# Tuning a nanobody against a nucleoside 2-deoxyribosyltransferase

Target, nucleoside 2-deoxyribosyltransferase from Bacillota: MKKRKIYIAAPLFNEGERAFNERIDAILRDCGHETFLPQREGGCVADLPDMIEGMPKRKYLFKLDCAHMDWCDTLLFLFDGRVPDEGACFELGYCYARGKDCIGYKTDARSFIDGYDNVMLHGAPERVLHSEEELRDFFMAEDC

Starting nanobody: EVQLVESGGGLVQAGGSLRLSCVASGIDFGDNVIAWYRQPPGNERDWVATILLGVRIYADSVKGRFTVSRDNAKNTLYLQMNSLEPEDTATYYCWDRDNDIWGQGTLVTVSS

Structure prediction before any mutation:
Amino acid sequence: MKKRKIYIAAPLFNEGERAFNERIDAILRDCGHETFLPQREGGCVADLPDMIEGMPKRKYLFKLDCAHMDWCDTLLFLFDGRVPDEGACFELGYCYARGKDCIGYKTDARSFIDGYDNVMLHGAPERVLHSEEELRDFFMAEDC
Amino acid sequence: EVQLVESGGGLVQAGGSLRLSCVASGIDFGDNVIAWYRQPPGNERDWVATILLGVRIYADSVKGRFTVSRDNAKNTLYLQMNSLEPEDTATYYCWDRDNDIWGQGTLVTVSS
């Protein structure tokens, strides 16, 4: 069984996005993978103290997320949402540059230009999946 | 010259314990993100644990058995390994992520 360590990069600022992300996380765990889901592991930035052991909280959170991107072998980028998430786009670029497996997930039929999303977001993932069936098939294909 | 030097590896029987050390010279660990990785024989390097300030993050395979800590006064990172299993056999590496510096590794062999 090929167990993956998956960083889930997604928008997380409303209840719909967070619920969607939880559903995707559950599917990946059901397939036998280990996941990092920022909304589960981190709290709201506003609820954190301004300084964490002498480090500004935003610097701390950046380092923490980078540590998890270093941990992962796979980044799953969720396109769905009002717009692609700025933080998730950074995470995709980081993982792409580090040679991680980058996979996209998009069920939203909307596109930016000529039926495509932004060229950087479309080009970085090696595959984009379009349904829960495709997601399960891809992540279960060899050893789930 | 900037170096990370791991030590404390060796042969131990299953169920045993070891404590690994990683001493930095030429830099201070400070509040850098520091991690332990391991490379089993014939396999890729796998993440084991990371320390960022008071936060300690562990791979599921070692959670509850391994503890990472640091002593900034001694500029040293530690990995306490308990309840060792043969599957823990690997070369263990220290990594200063902020400076992108690796140590040379220390070999841990767990016999059954």
């Amino acid at each position: 069984m090929k167990k993956r360590k998956i960083y889930i990069a997604a928008p997380l600022f409303n209840e719909g996005e967070r619920a969607f992300n939880e559903r995707i996380d559950a599917i990946l765990r059901d397939c036998g993978h280990e996941t990092f889901l920022p909304q589960r592991e981190g709290g709201c930035v506003a609820d954190l103290p301004d300084m964490i052991e002498g480090m500004p909280k935003r610097k701390y959170l950046f380092k923490l997320d980078c540590a998890h991107m270093d941990w992962c072998d796979t980044l799953l980028f969720l396109f769905d949402g009002r717009v692609p998430d700025e933080g998730a786009c950074f995470e995709l670029g980081y993982c792409y540059a580090r040679g991680k497996d980058c996979i996209g997930y998009k069920t939203d039929a909307r596109s930016f230009i000529d039926g495509y999303d932004n060229v950087m977001l479309h080009g970085a993932p090696e595959r984009v999946l379009h349904s829960e069936e495709e997601l399960r098939d891809f992540f279960m294909a060899e050893d789930c | 010259e900037v170096q990370l030097v791991e030590s404390g590896g060796g042969l131990v029987q299953a169920g045993g314990s070891l404590r690994l050390s990683c001493v930095a010279s030429g830099i201070d660990f400070g509040d850098n993100v520091i991690a332990w990785y391991r490379q089993p024989p014939g396999n890729e390097r796998d993440w084991v644990a990371t320390i960022l300030l008071g936060v300690r993050i562990y791979a599921d395979s070692v959670k509850g058995r391994f503890t990472v800590s640091r002593d900034n006064a001694k500029n040293t990172l530690y990995l306490q390994m308990n309840s060792l299993e043969p599957e823990d056999t690997a070369t263990y590496y220290c990594w200063d992520r902020d400076n992108d510096i690796w140590g040379q590794g220390t070999l841990v062999t767990v016999s059954s």

The site is mostly helical. Target Y60, K63, L64 and the loop residues E53 and M55 face the binder's CDR2; target C66, D70 and Y94 face CDR3; and target W71 meets the framework. Numbering runs sequentially along each chain, not by an antibody scheme.

All structures, and all verdicts on binding, are computed rather than measured. Each design is made from and compared with the best so far, called the parent.

## Design 1

Would G to S at position 54 change how the binder holds the target?

Prediction: Yes, it binds more strongly. This CDR2 position keeps its backbone hydrogen bond to target E53, and serine adds a side-chain bond to the same residue. A small hydroxyl seems well suited to this acidic neighbour. This design becomes the parent.

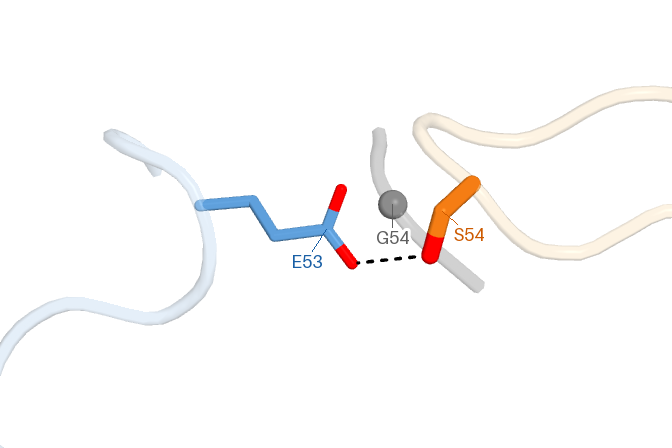
G to S at position 54 beside target E53, with the old residue gray, the new one orange and the target blue. These views use one predicted model apiece and draw its polar contacts as dashes; the text follows the consensus of the predictions, so the two can differ.

## Design 2

Is D to E at position 31 bad news for binding?

Prediction: Neither good nor bad. The longer CDR1 side chain still touches target M55 and reaches K59 for a salt bridge, while its backbone bonds to target K63. These additions bring no clear gain, perhaps because exposed charges are already well served by water. The parent stays.

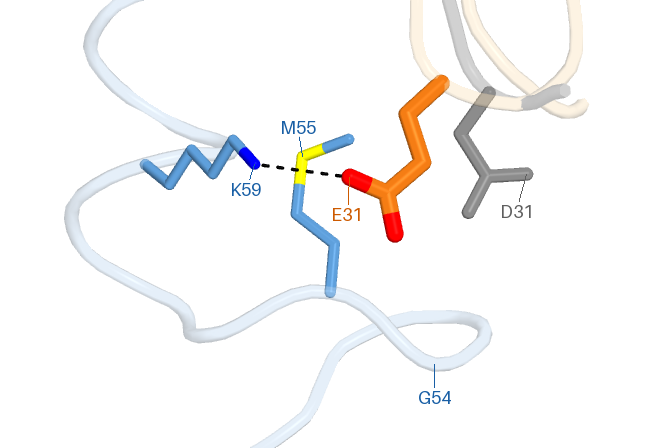
D to E at position 31, with target G54, M55 and K59.

## Design 3

What happens with T to F at position 50, R to V at 97 and D to E at 98?

Prediction: Binding probably deteriorates. Binder F50 gains contact with target L64, A67 and H68, and binder E98 keeps the salt bridge to target K63. But in CDR3, V97 gives up arginine's bonds to target D70 and Y94, and binder I57 loses target H68 and W71. Those losses may outweigh the new packing.

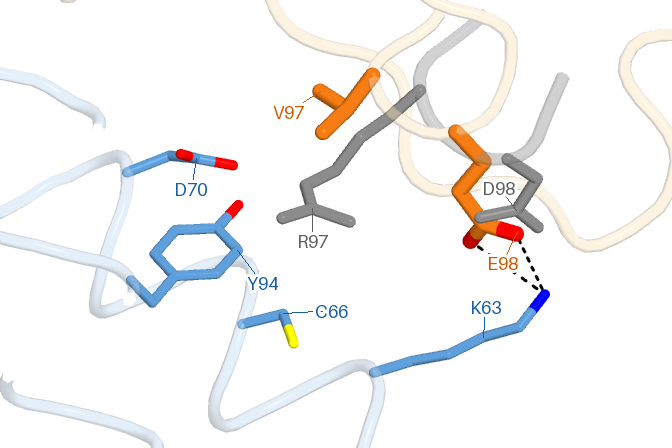
R to V at 97 and D to E at 98, with target K63, C66, D70 and Y94.

## Design 4

What does I to K at position 57 mean for target engagement?

Prediction: Probably weaker engagement. Isoleucine in CDR2 lies against target A67, H68 and W71, whereas lysine keeps only H68. In this setting it seems to surrender nonpolar contact without finding a charged partner.

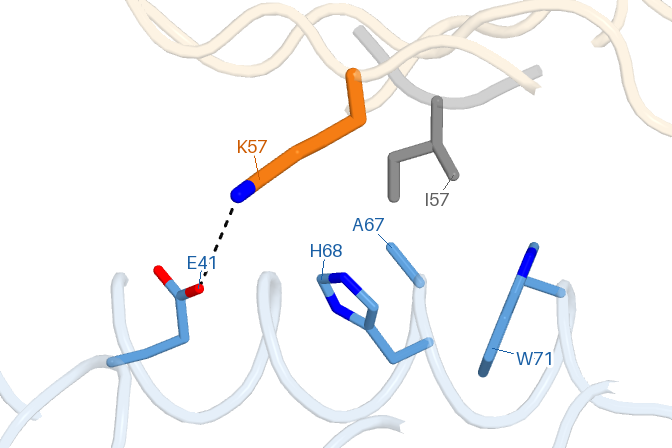
I to K at position 57, with target A67, H68 and W71.

## Design 5

Do L to I at position 52, S to R at 54 and D to G at 98 improve, impair or maintain binding?

Prediction: They likely impair it greatly. The complex cannot be modelled reliably, so no new contacts explain the result. In the parent, these positions cover target L64, bond to E53 and pair with K63, so several supports are altered at once.

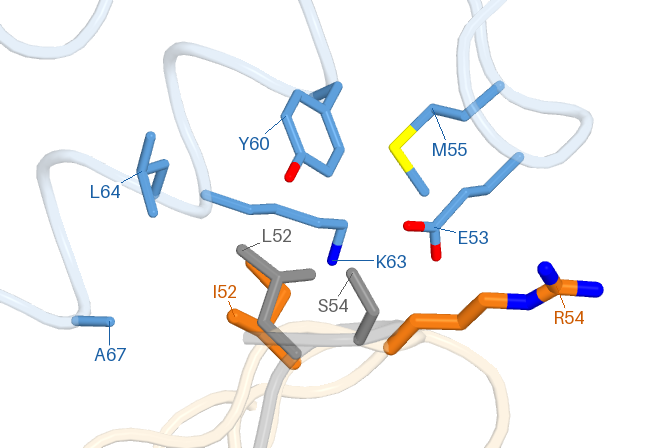
L to I at 52 and S to R at 54, with target E53, Y60, K63 and L64.

## Design 6

Are D to A at position 31, L to F at 52 and Y to F at 58 a help or a hindrance?

Prediction: Neither, really. Binder F52 extends leucine's contact with target K63 and L64 to M55 and Y60. Binder A31 loses target M55 but makes a backbone bond to K63, and binder F58 loses a marginal touch on target W71. Gains and losses may cancel, and the parent stays.

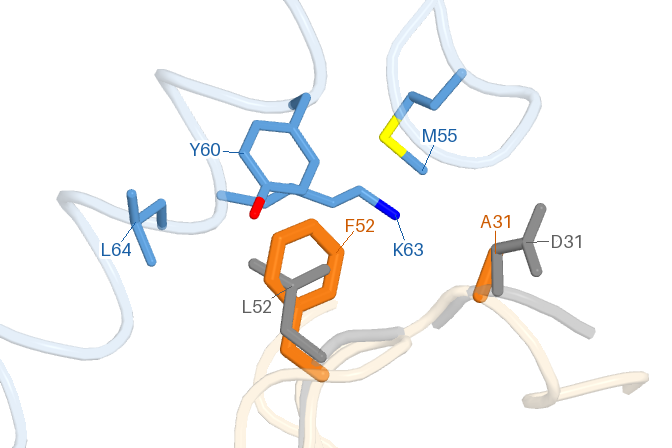
L to F at 52 and D to A at 31, with target M55, Y60, K63 and L64.

## Design 7

Would L to D at position 52, S to N at 54 and D to Y at 98 alter binding?

Prediction: Yes, it is much weaker. The binder sits differently, with its D52 forming a salt bridge to target K63 but leaving L64. Binder N54 and Y98 find no lasting partners. One new charge pair seems a poor exchange for the parent's packing and polar bonds.

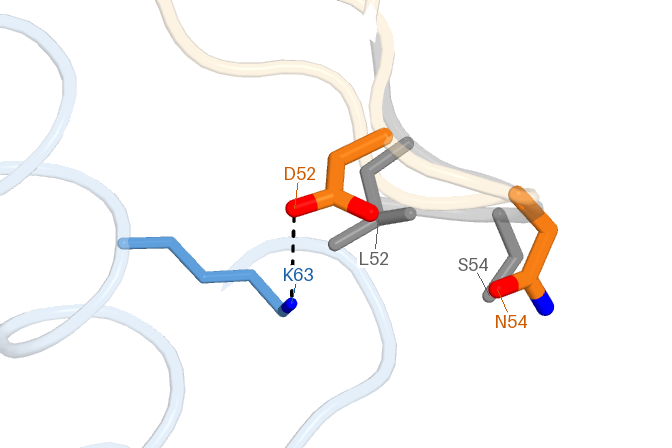
L to D at 52 and S to N at 54 near target K63, with the old binder laid onto the new pose.

## Design 8

Are S to K at position 54, Y to I at 58 and R to M at 97 bad news?

Prediction: Yes, very bad news for binding. Binder K54 touches target E53 without serine's hydrogen bonds, M97 retains only target C66, and I58 drifts off target W71. Losing polar bonds in both CDR2 and CDR3 is a plausible cause.

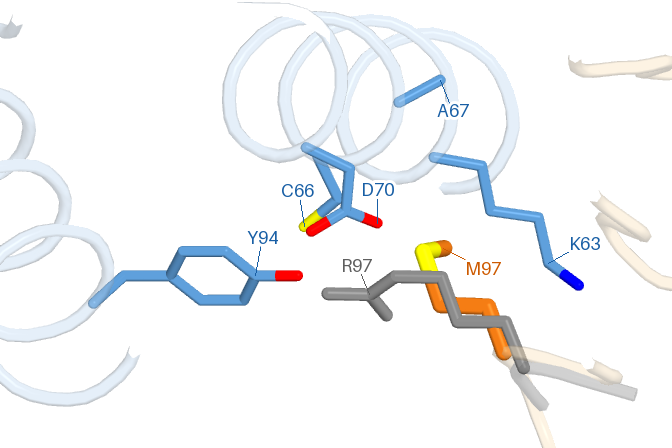
R to M at position 97, with target C66, D70 and Y94.

## Design 9

What happens with D to N at position 31, L to M at 52 and V to E at 55?

Prediction: Binding probably deteriorates sharply. All three keep their neighbours, and binder M52 adds target Y60. However, binder E55 sets a charge against the nonpolar target L64, which may be costly. Binder I57 also loses target H68, and binder R97 fits less closely against target D70.

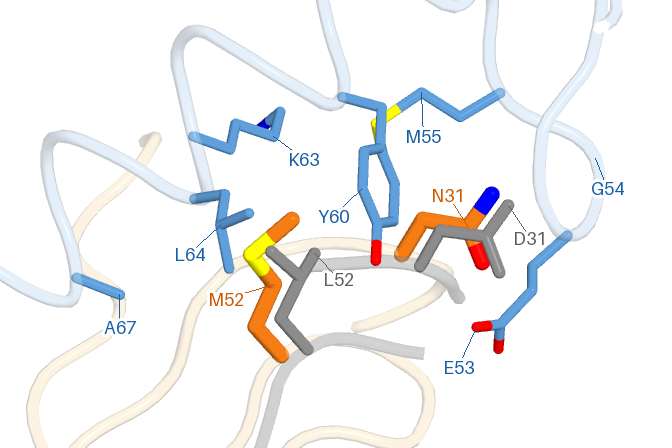
L to M at 52 and D to N at 31, with target M55, Y60, K63 and L64.

## Design 10

What do S to D at position 54, Y to L at 58 and D to N at 98 mean for engagement?

Prediction: Probably far weaker engagement. No trustworthy arrangement emerges, so any explanation is tentative. In the parent's geometry, binder D54 would face the like-charged target E53, and N98 would lack the charge that pairs with target K63.

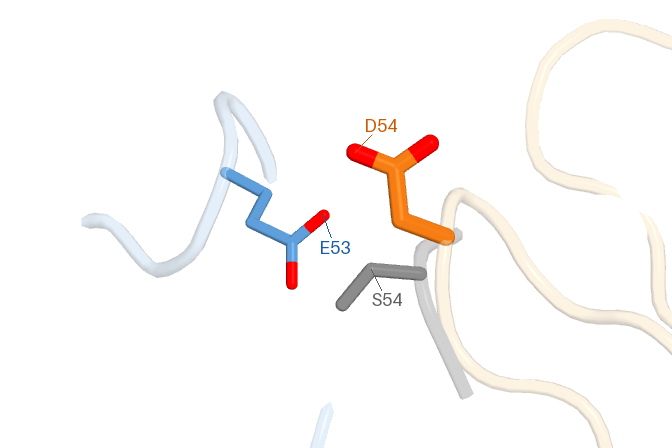
S to D at position 54 near target E53, with the variant laid onto the parent's pose.

## Design 11

Does R to D at position 97 improve, impair or maintain binding?

Prediction: It likely impairs binding. Arginine pairs with target D70 while lying near the like-charged target R98. Aspartate reverses this, pairing with R98 but confronting D70. It still bonds to target Y94 but loses C66. With opposite target charges so close, either sign apparently meets some repulsion.

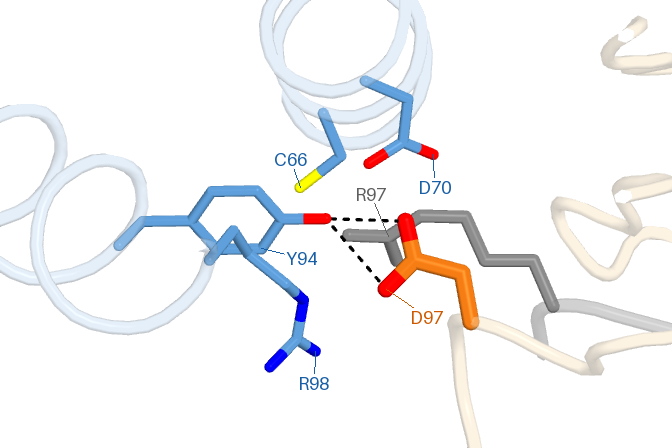
R to D at position 97, with target C66, D70, Y94 and R98.

## Design 12

Are L to P at position 52, L to F at 53 and D to P at 98 a help or a hindrance?

Prediction: A severe hindrance. The binder has no dependable placement, leaving no contacts to interpret. Proline restricts the backbone and could distort CDR2 or CDR3, but the three replacements cannot be separated.

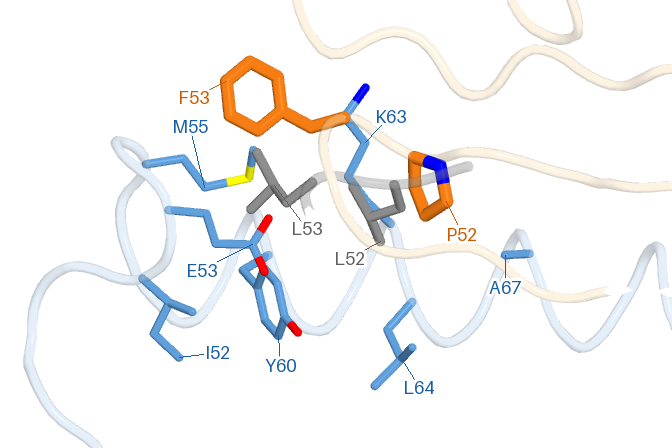
L to F at 53 and L to P at 52, with target E53, M55, Y60, K63 and L64.

## Design 13

Would D to E at position 31, V to I at 33 and R to S at 97 alter binding?

Prediction: Yes, it is stronger. In CDR1, I33 reaches beyond target K63 to C66 and A67. Binder S97 trades a salt bridge for hydrogen bonds to target D70, Y94 and R98, and binder W95 settles against D70 and R98. A neutral hydroxyl can plausibly serve both charges without repelling either.

Binder E31 again pairs with target K59. It made no difference alone, which points to the other replacements or the combination. This design becomes the parent.

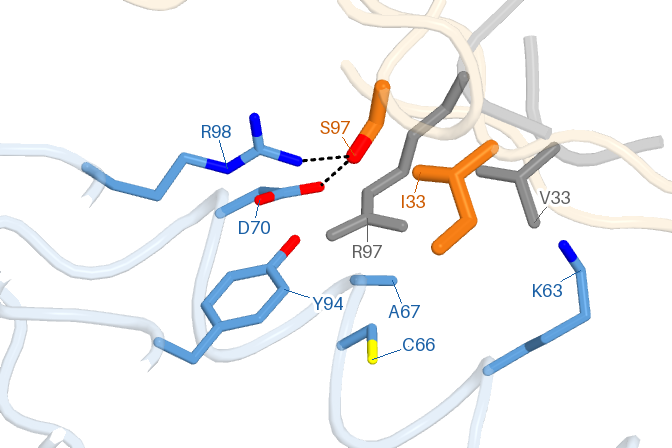
R to S at 97 and V to I at 33, with target C66, A67, D70, Y94 and R98.

## Design 14

Is L to W at position 52 bad news for binding?

Prediction: Neither good nor bad. Tryptophan adds target M55 and Y60 to leucine's contacts, but binder L53 loses M55 and binder E31 loses its bridge to target K59. The ring seems to fit at its neighbours' expense. The parent stays.

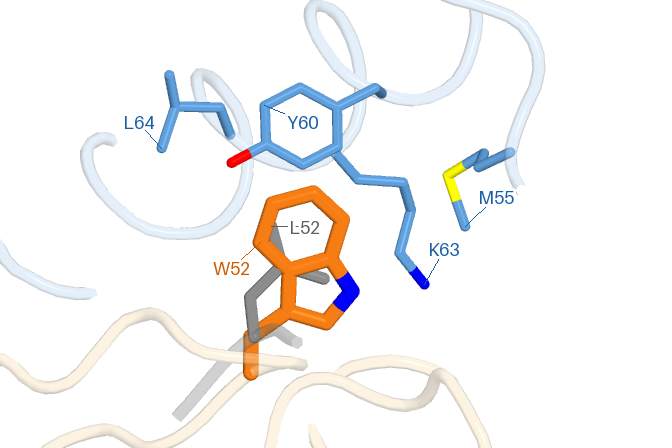
L to W at position 52, with target M55, Y60, K63 and L64.

## Design 15

What happens with L to V at position 52, L to Y at 53 and D to Y at 100?

Prediction: Binding probably deteriorates. The shorter binder V52 only grazes target K63 and L64, although Y53 gains K63. In CDR3, Y100 replaces a salt bridge to target R98 with simple contact, and W95 loses target D70 and R98. Both loops appear to loosen.

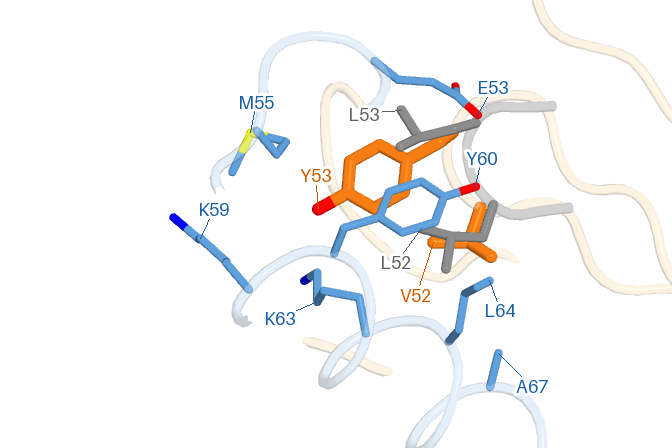
L to Y at 53 and L to V at 52, with target M55, Y60, K63 and L64.

## Design 16

What do N to D at position 32, V to W at 55 and I to K at 57 mean for engagement?

Prediction: Probably stronger engagement. Binder W55 spreads from target L64 across A67 and H68. Binder K57 forms a salt bridge with target E34 and lies along H68 and W71, which this parent's isoleucine only brushes. Binder D32, like asparagine, scarcely meets target K63.

Lysine alone weakened predicted binding in design 4. Here it has a charged partner, and tryptophan covers target A67, so context may explain the difference. This design becomes the parent.

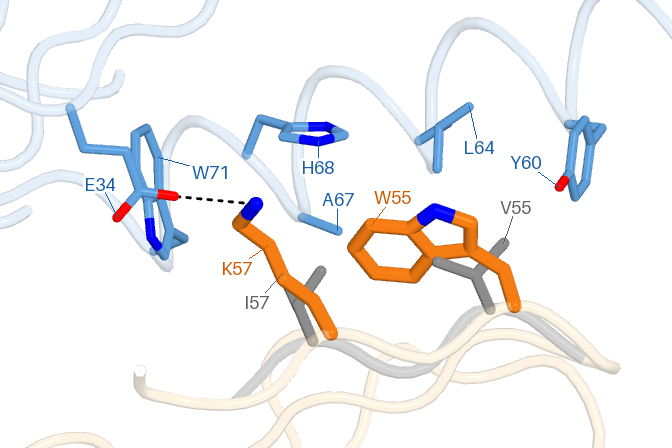
V to W at 55 and I to K at 57, with target E34, L64, A67, H68 and W71.

## Design 17

Do E to W at position 31, L to Y at 52 and K to Y at 57 improve, impair or maintain binding?

Prediction: They likely impair it greatly. No credible complex results, so the cause is uncertain. Binder Y57 cannot keep the salt bridge to target E34, and three new rings may crowd the interface, although other aromatics were tolerated at 52.

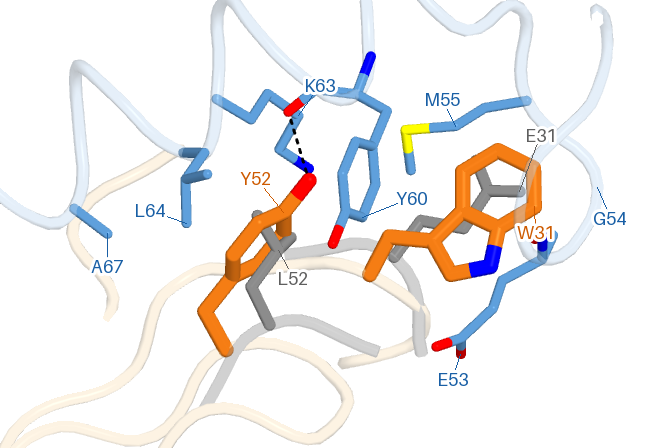
L to Y at 52 and E to W at 31, with target M55, Y60, K63 and L64.

## What this target wants

Design 16 is the best overall, with a confidently modelled interface and far better predicted binding than the start. It carries E31, D32, I33, S54, W55, K57 and S97.

Its sequence: EVQLVESGGGLVQAGGSLRLSCVASGIDFGEDIIAWYRQPPGNERDWVATILLSWRKYADSVKGRFTVSRDNAKNTLYLQMNSLEPEDTATYYCWDSDNDIWGQGTLVTVSS

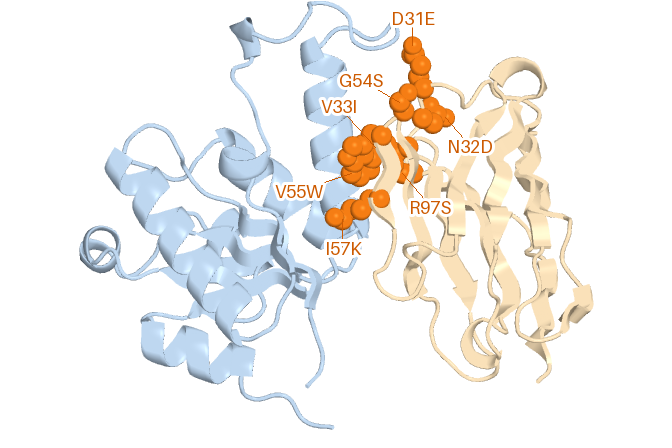
The final complex, with the target pale blue, the binder pale orange and side chains that differ from the start as orange spheres.

The predictions favor nonpolar cover for the target's helical face and adjoining loop. Binder L52 and L53 cover target M55, Y60 and L64 between them, I33 reaches target C66 and A67, and W55 spans target L64 to H68. Binder W47 rests against target W71, and W95 against target D70 and R98. Larger rings at 52 bring no clear gain.

Around this core they favor small hydroxyls: binder S54 for target E53, and S97 between target D70 and R98. Charges appear useful where they have partners, as binder D98 does in target K63 and binder K57 in target E34. Position 31 tolerates several side chains.

The predictions disfavor aspartate at 97 and an unpaired lysine at 57. Less certainly, since these replacements came only in groups, they argue against shrinking or charging 52, replacing serine at 54, placing an acid at 55, giving up aspartate at 98, or putting proline at 52 or 98.